# A nanobody against Curtobacterium serine acetyltransferase

The surface considered here is a patch of short strands and adjoining loops on serine acetyltransferase from Curtobacterium, where small hydrophobic residues lie among polar and charged ones. All structures and outcomes below are computed predictions that no experiment has verified.

Target sequence: MEIPAHVEIGSGLQVMHRGFGVVLHPRTVIGNNVTIYHGVTIGRGDVWVPEVASALGGFVIHDDAIICAGAKIICARGSLTIGEGAIVGANAVVTKSVPAGEIWAGCPARRIGTR

Starting nanobody: DVQLVESGGGLVQAGGSLRLSCAASGFSVSTSLLYWGRQAPGKGREWVSGIYGGKGLIAYASSVKGRFTISRDNAKNTLYLQMNNLKPEDTALYYCVKIVEVTADTDENPDNFEYWGQGTQVTVSS

The two are predicted to dock like this:
């Protein structure tokens, strides 16, 4: 599990399967009681752009969100938010913010329900 | 129009305190993704502290945690940074930033992804 030193994490983070293969972008803020499964990636969608020229603002993972195994949360510009209590399904590719309480899955991820 | 106007900077002795204000217009601070950044002379920009969304998720850089407190007053539409136990290395231009959230309803290529104020200078003497 790779967590850059600048990542801010709230209380009660649950990292499943010892966080094997988890990679978090340094501009990631994680709230309370978030669950992250193995193989999750939170990262840049604009990897060909020099970092000084990137328009990426960061990632916000709100309280009680669940990010299931192998999900990819990718943002090239602006900020991407996973809302309070939202669920990101296994191996989903999320490129838009997930509203609070919604369940998103697929590639590209779409809403499939509510929690 | 989105506008952010910082104030409250100044000269202070090491160990002192200052409170910075960021008056916002054109959007509500109560639901926005906002942060304070700073830039010391000859250095790059550094993220200091953020307050995110309606629930107000708060985060701090490790270098300021325990000394700085971010807050907002929704009635005054204003973001604050209370800075205590200031050190010479805290000397910088401090600015507030509004971040555009990418949602299903957002234009994939908006004109701006960040809005910033002009900044307010904080100088901490030893």
């Amino acid at each position: 599990m790779e967590i850059p030193a600048h990542v801010e994490i709230g209380s009660g983070l649950q990292v499943m399967h010892r966080g094997f293969g988890v990679v978090l972008h340094p501009r990631t803020v994680i709230g309370n009681n978030v669950t992250i499964y193995h193989g999750v990636t939170i990262g840049r969608g604009d990897v060909w752009v020099p970092e000084v020229a990137s328009a990426l603002g960061g990632f916000v993972i709100h309280d009680d969100a669940i990010i299931c195994a192998g999900a990819k949360i990718i943002c090239a510009r602006g900020s991407l938010t996973i809302g309070e209590g939202a669920i990101v399904g296994a191996n989903a590719v999320v490129t838009k913010s997930v509203p609070a309480g919604e369940i998103w899955a697929g590639c590209p991820a779409r809403r499939i329900g509510t929690r | 129009d989105v506008q952010l106007v910082e104030s409250g900077g100044g000269l202070v002795q090491a160990g002192g305190s200052l409170r910075l204000s960021c008056a916002a217009s054109g959007f509500s601070v109560s639901t926005s993704l906002l942060y304070w950044g700073r830039q010391a002379p000859g250095k790059g920009r550094e993220w200091v502290s953020g307050i995110y969304g309606g629930k107000g998720l708060i985060a701090y850089a490790s270098s300021v945690k325990g000394r700085f407190t971010i807050s907002r007053d929704n009635a005054k539409n204003t973001l604050y940074l209370q800075m205590n136990n200031l050190k010479p290395e805290d000397t910088a231009l401090y600015y507030c930033v509004k971040i555009v959230e990418v949602t299903a309803d957002t234009d994939e290529n908006p004109d701006n992804f960040e809005y910033w104020g002009q900044g307010t200078q904080v100088t901490v003497s030893s």

Residues are numbered sequentially along each chain, without an antibody numbering scheme. Each variant is made from the running best, initially the starting nanobody, which the model cannot place on the target with confidence.

## 1. L33F

This swap puts an aromatic ring in place of a CDR1 leucine that has no assignable contacts. The predicted binding outlook is neutral. The nanobody still has no dependable placement, and the start remains the running best.

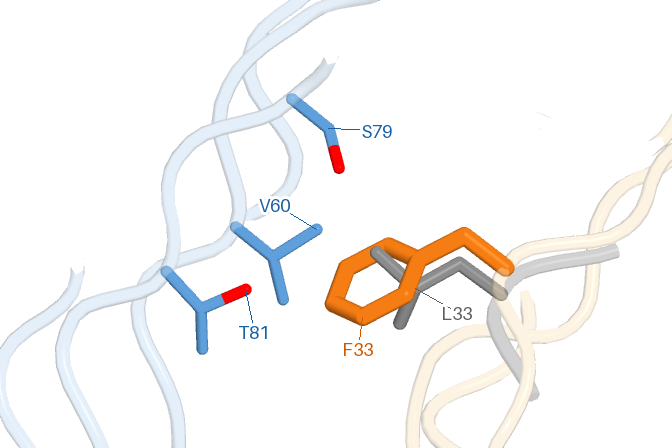
L33F near target V60, S79 and T81, with the old side chain gray, the new one orange and target residues blue. The close-ups each come from a single predicted structure, whose polar contacts are dashed; the description keeps to bonds found in a majority of the models.

## 2. K55H, I99V and F113S

One swap falls in CDR2 and two shrink hydrophobic CDR3 residues, all without established partners. If they are introduced, the expected verdict for binding is impairment. Neither design has reliable contacts to explain the difference, and the swaps are dropped.

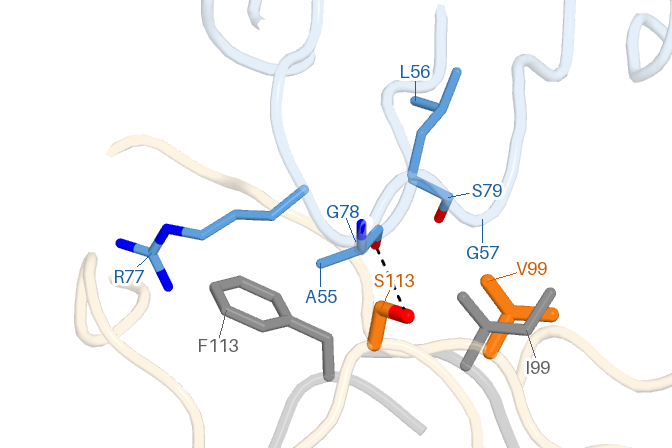
I99V and F113S near target A55, G57, R77 and S79.

## 3. I99E and F113Y

The same CDR3 positions, still without known partners, receive a carboxylate and a phenol. Against the target, this variant is predicted to perform far better than the running best, and it takes over that role.

A defined interface appears. Binder E99 forms a salt bridge with target R27, lies against G57 and hydrogen-bonds to S79. Binder Y113 rests on target A55, R77 and G78, with a hydrogen bond to R77. The new polar groups plausibly orient the loop, though this variant cannot divide the credit between them.

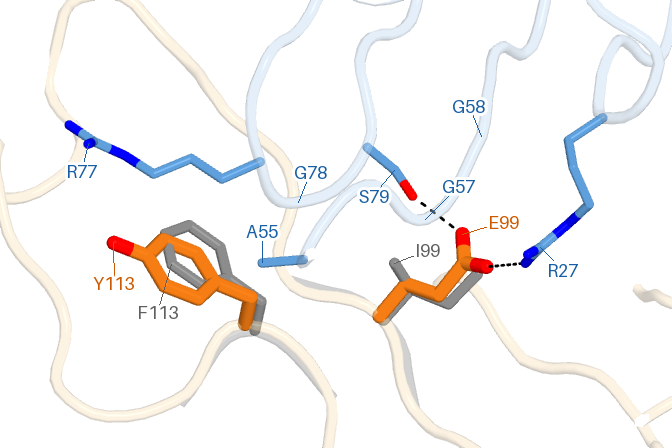
I99E and F113Y near target R27, A55, G57, R77, G78 and S79.

## 4. V102T

In CDR3, V102 contacts target G78 and K96 while its backbone pairs with those of S79 and S97. With threonine here, the nanobody is expected to bind far less strongly. Its placement becomes uncertain. Threonine has nearly the shape of valine, so the likely problem is a hydroxyl where a methyl is preferred. Valine stays.

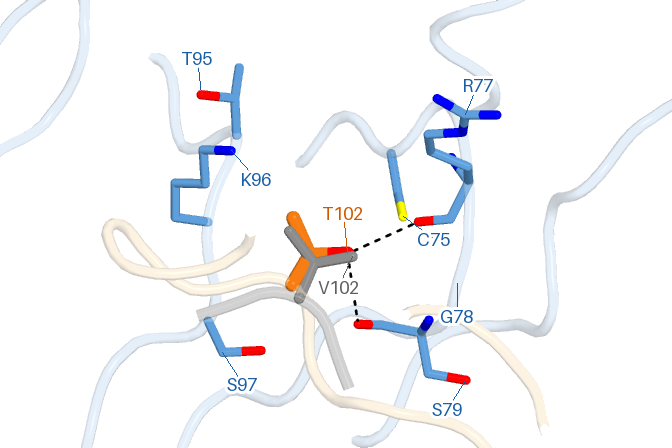
V102T near target G78, S79, K96 and S97.

## 5. Y35F, Y52F and L57F

CDR1 Y35 grazes target R27. In CDR2, Y52 covers target V29 and V60, and L57 meets V29 and G31. When all three become phenylalanine, predicted affinity decreases sharply. No reliable complex remains, and the variant is discarded. The lost hydroxyls, the added bulk at position 57, or both could be responsible.

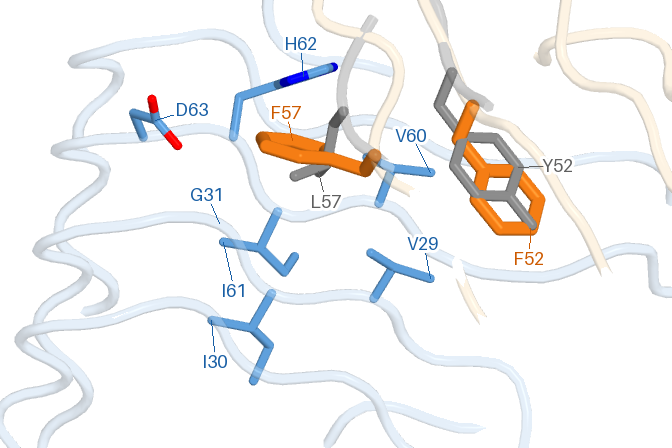
Y52F and L57F near target V29, G31, V60 and H62.

## 6. V102Y

A large phenol replaces the compact CDR3 valine beside target G78 and K96. In the model, this makes the nanobody bind far worse. It loses its defined position, perhaps because the ring cannot fit while the backbones stay paired. Valine is retained.

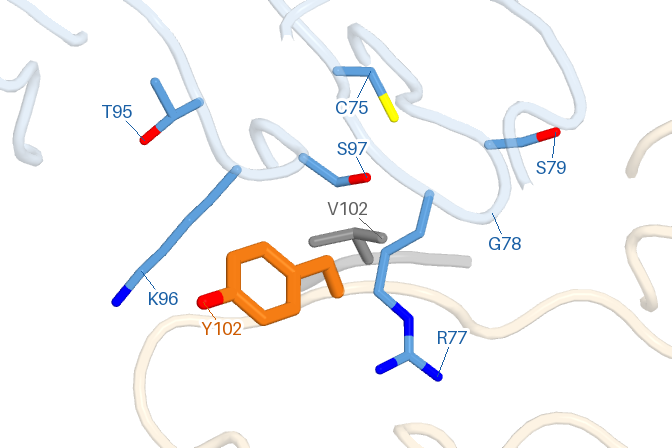
V102Y near target G78, S79, K96 and S97.

## 7. E114L

CDR3 E114 only brushes target R27, L56 and G57. With leucine, the predicted binding outlook is strongly positive, and this variant becomes the running best.

Binder L114 settles against target A55, whose methyl group probably suits a hydrocarbon neighbor better than a charge. Elsewhere, framework W47 now meets target R27, and binder E108 forms a salt bridge with target R77. Binder Y113 gives up its A55 contact and its hydrogen bond to R77, so the gain may partly reflect a wider adjustment.

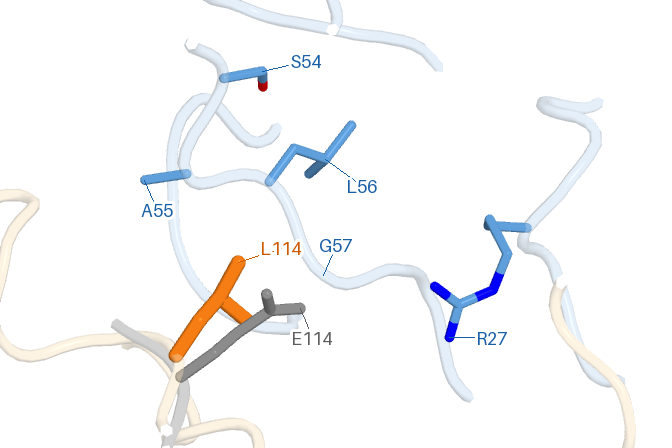
E114L near target R27, A55, L56 and G57.

## 8. E99S

Binder E99 pairs its charge with target R27, touches G57 and S79, and hydrogen-bonds to S79. If serine is introduced, the computed verdict is essentially no change, so glutamate stays.

Serine hydrogen-bonds to target S79, including its backbone, and binder L114 gains contact with target L56. These may offset the loss of both the E99 and E108 salt bridges and of the contact between binder W47 and target R27.

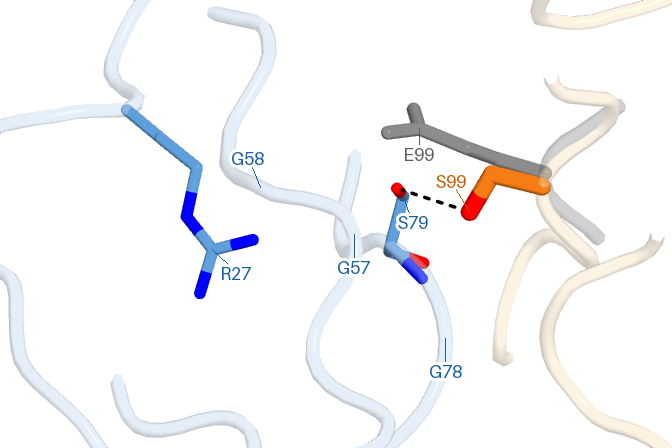
E99S near target R27, G57 and S79.

## 9. V102L

Binder V102 now lies against target K96, its backbone still bonded to S79 and S97. The leucine variant is predicted to perform worse than the running best and is set aside.

Leucine preserves those contacts. Binder Y113 regains target A55, while binder W47 loses R27 and E108 loses its salt bridge. The same losses are tolerated with E99S, so the contacts do not fully explain the decline. Valine's shorter, beta-branched side chain may better suit an extended backbone.

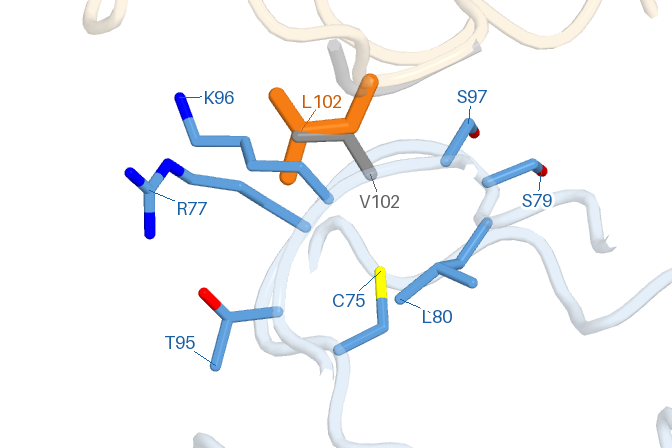
V102L near target R77, S79, K96 and S97.

## 10. S28T

CDR1 S28 has no lasting contact with the target. With threonine here, the nanobody is expected to bind about as strongly. The new residue also stays clear of the interface, which probably explains the indifference. The running best is unchanged.

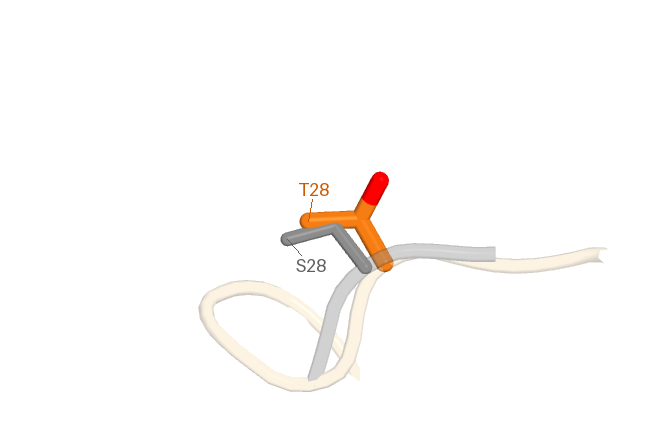
S28T, with no target residue close enough to draw.

## 11. L57Q and V100Y

CDR2 L57 lies across target V29, G31 and H62, and CDR3 V100 shares a backbone hydrogen bond with target S79. As a result of these swaps, modelled affinity falls steeply, and neither is kept. The model no longer settles on a complex. Glutamine may weaken nonpolar packing, or tyrosine may crowd the paired backbones, but the two effects cannot be separated.

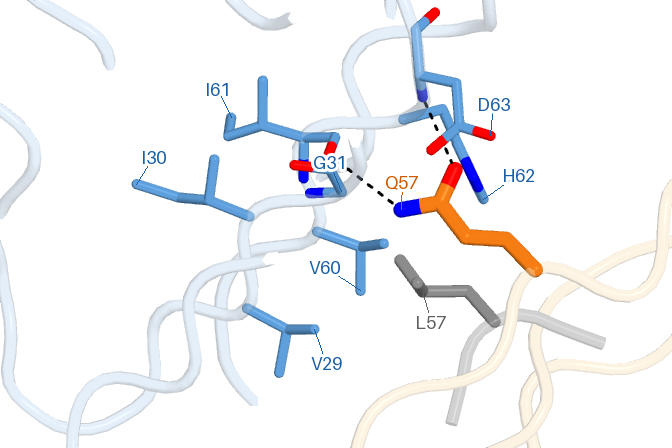
L57Q near target V29, G31 and H62.

## 12. Y113F

Binder Y113 rests on target R77 and G78. Removing its hydroxyl is predicted to make the nanobody bind worse, so tyrosine stays. Phenylalanine keeps both contacts, although binder E108 loses its salt bridge to R77. The hydroxyl may help organize this polar neighborhood, but no direct hydrogen bond is lost to account for the result.

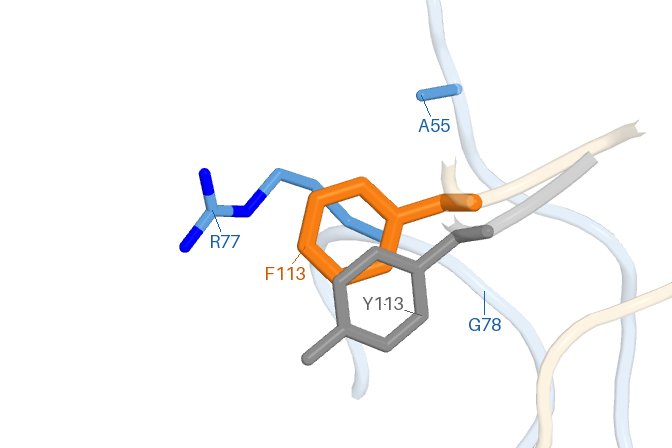
Y113F near target A55, R77 and G78.

## 13. Y113R

Here the binder's ring against target R77 and G78 gives way to a flexible cation. The predicted binding outlook is strongly negative. No trustworthy placement survives, plausibly because the swap removes flat packing surface and sets a positive charge beside R77. It is not carried forward.

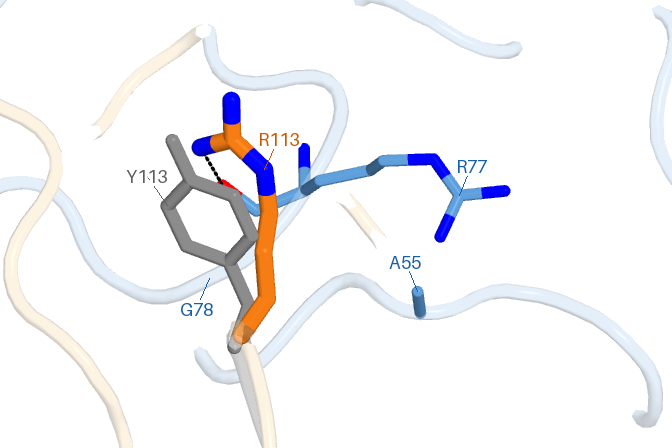
Y113R near target A55, R77 and G78.

## 14. A59Y, V102D and A104Q

CDR2 A59 contacts target E8 and V29. In CDR3, V102 holds target S79, K96 and S97, while A104 skims K96. If all three swaps are introduced, the expected verdict is severe impairment. The complex becomes uncertain and the variant is dropped. Aspartate is a reasonable suspect given the single swaps at position 102, though either enlarged alanine position could also clash.

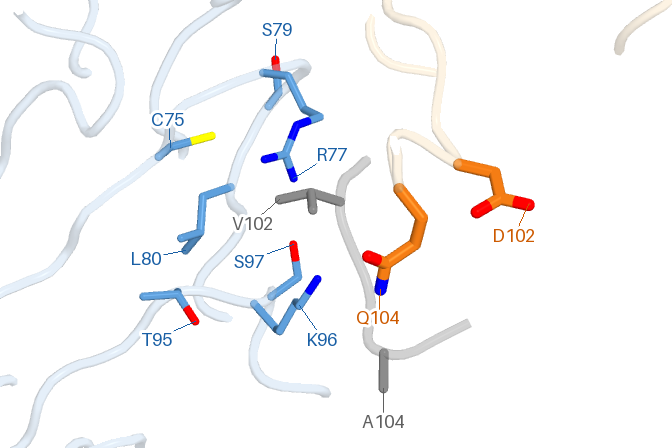
V102D and A104Q laid onto the earlier design's pose, near target S79, K96 and S97.

## 15. L33Q, G54S and E108P

CDR1 L33 only just reaches target S79 and T81, CDR2 G54 has no persistent partner, and CDR3 E108 forms a salt bridge with target R77. This variant is predicted to perform better than the running best, and all three swaps are kept.

Binder Q33 hydrogen-bonds to target S79 and T81 and presses against S79, while binder E99 loses its hydrogen bond there. Binder P108 trades the salt bridge for a backbone hydrogen bond to R77, and binder S54 makes no stable contact. An amide plausibly suits the two target hydroxyls, and proline may stiffen the loop, but no swap is tested alone.

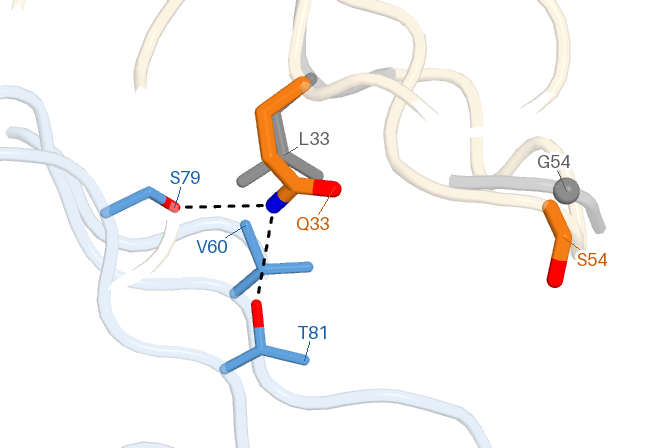
L33Q and G54S, with target V60, S79 and T81.

## The final design and what the target favors

The overall best is variant 15, which carries L33Q, G54S, I99E, E108P, F113Y and E114L. It has a confidently modelled interface and is predicted to bind far better than the start.

Final sequence: DVQLVESGGGLVQAGGSLRLSCAASGFSVSTSQLYWGRQAPGKGREWVSGIYGSKGLIAYASSVKGRFTISRDNAKNTLYLQMNNLKPEDTALYYCVKEVEVTADTDPNPDNYLYWGQGTQVTVSS

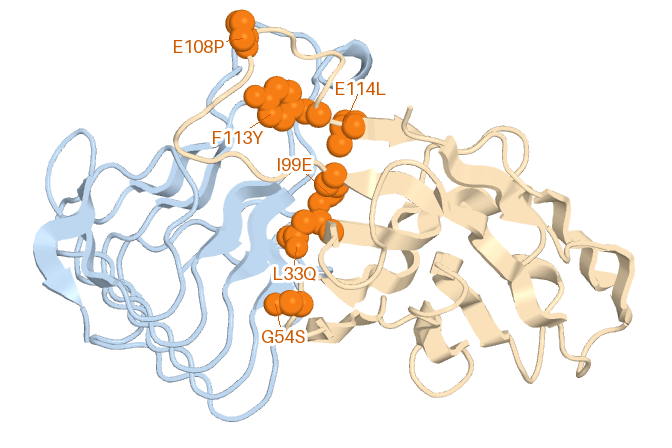
The final complex, with the target pale blue, the binder pale orange and side chains that differ from the start as orange spheres.

The predictions favor a CDR3 whose backbone, at positions 100 and 102, pairs with target S79 and S97. Valine suits position 102 better than threonine, leucine or tyrosine. Tyrosine is preferred at 113, against target R77 and G78, and leucine at 114, against target A55. Position 99 accepts glutamate or serine near target S79, so its salt bridge appears dispensable.

Outside CDR3, the favored design lays Y52, L57 and A59 around target V29 and offers Q33 to target S79 and T81, though the evidence for these comes from combined swaps. The predictions argue against polarity or extra bulk at binder position 102, against losing the hydroxyl or adding a positive charge at 113, and, more tentatively, against disturbing the CDR2 packing.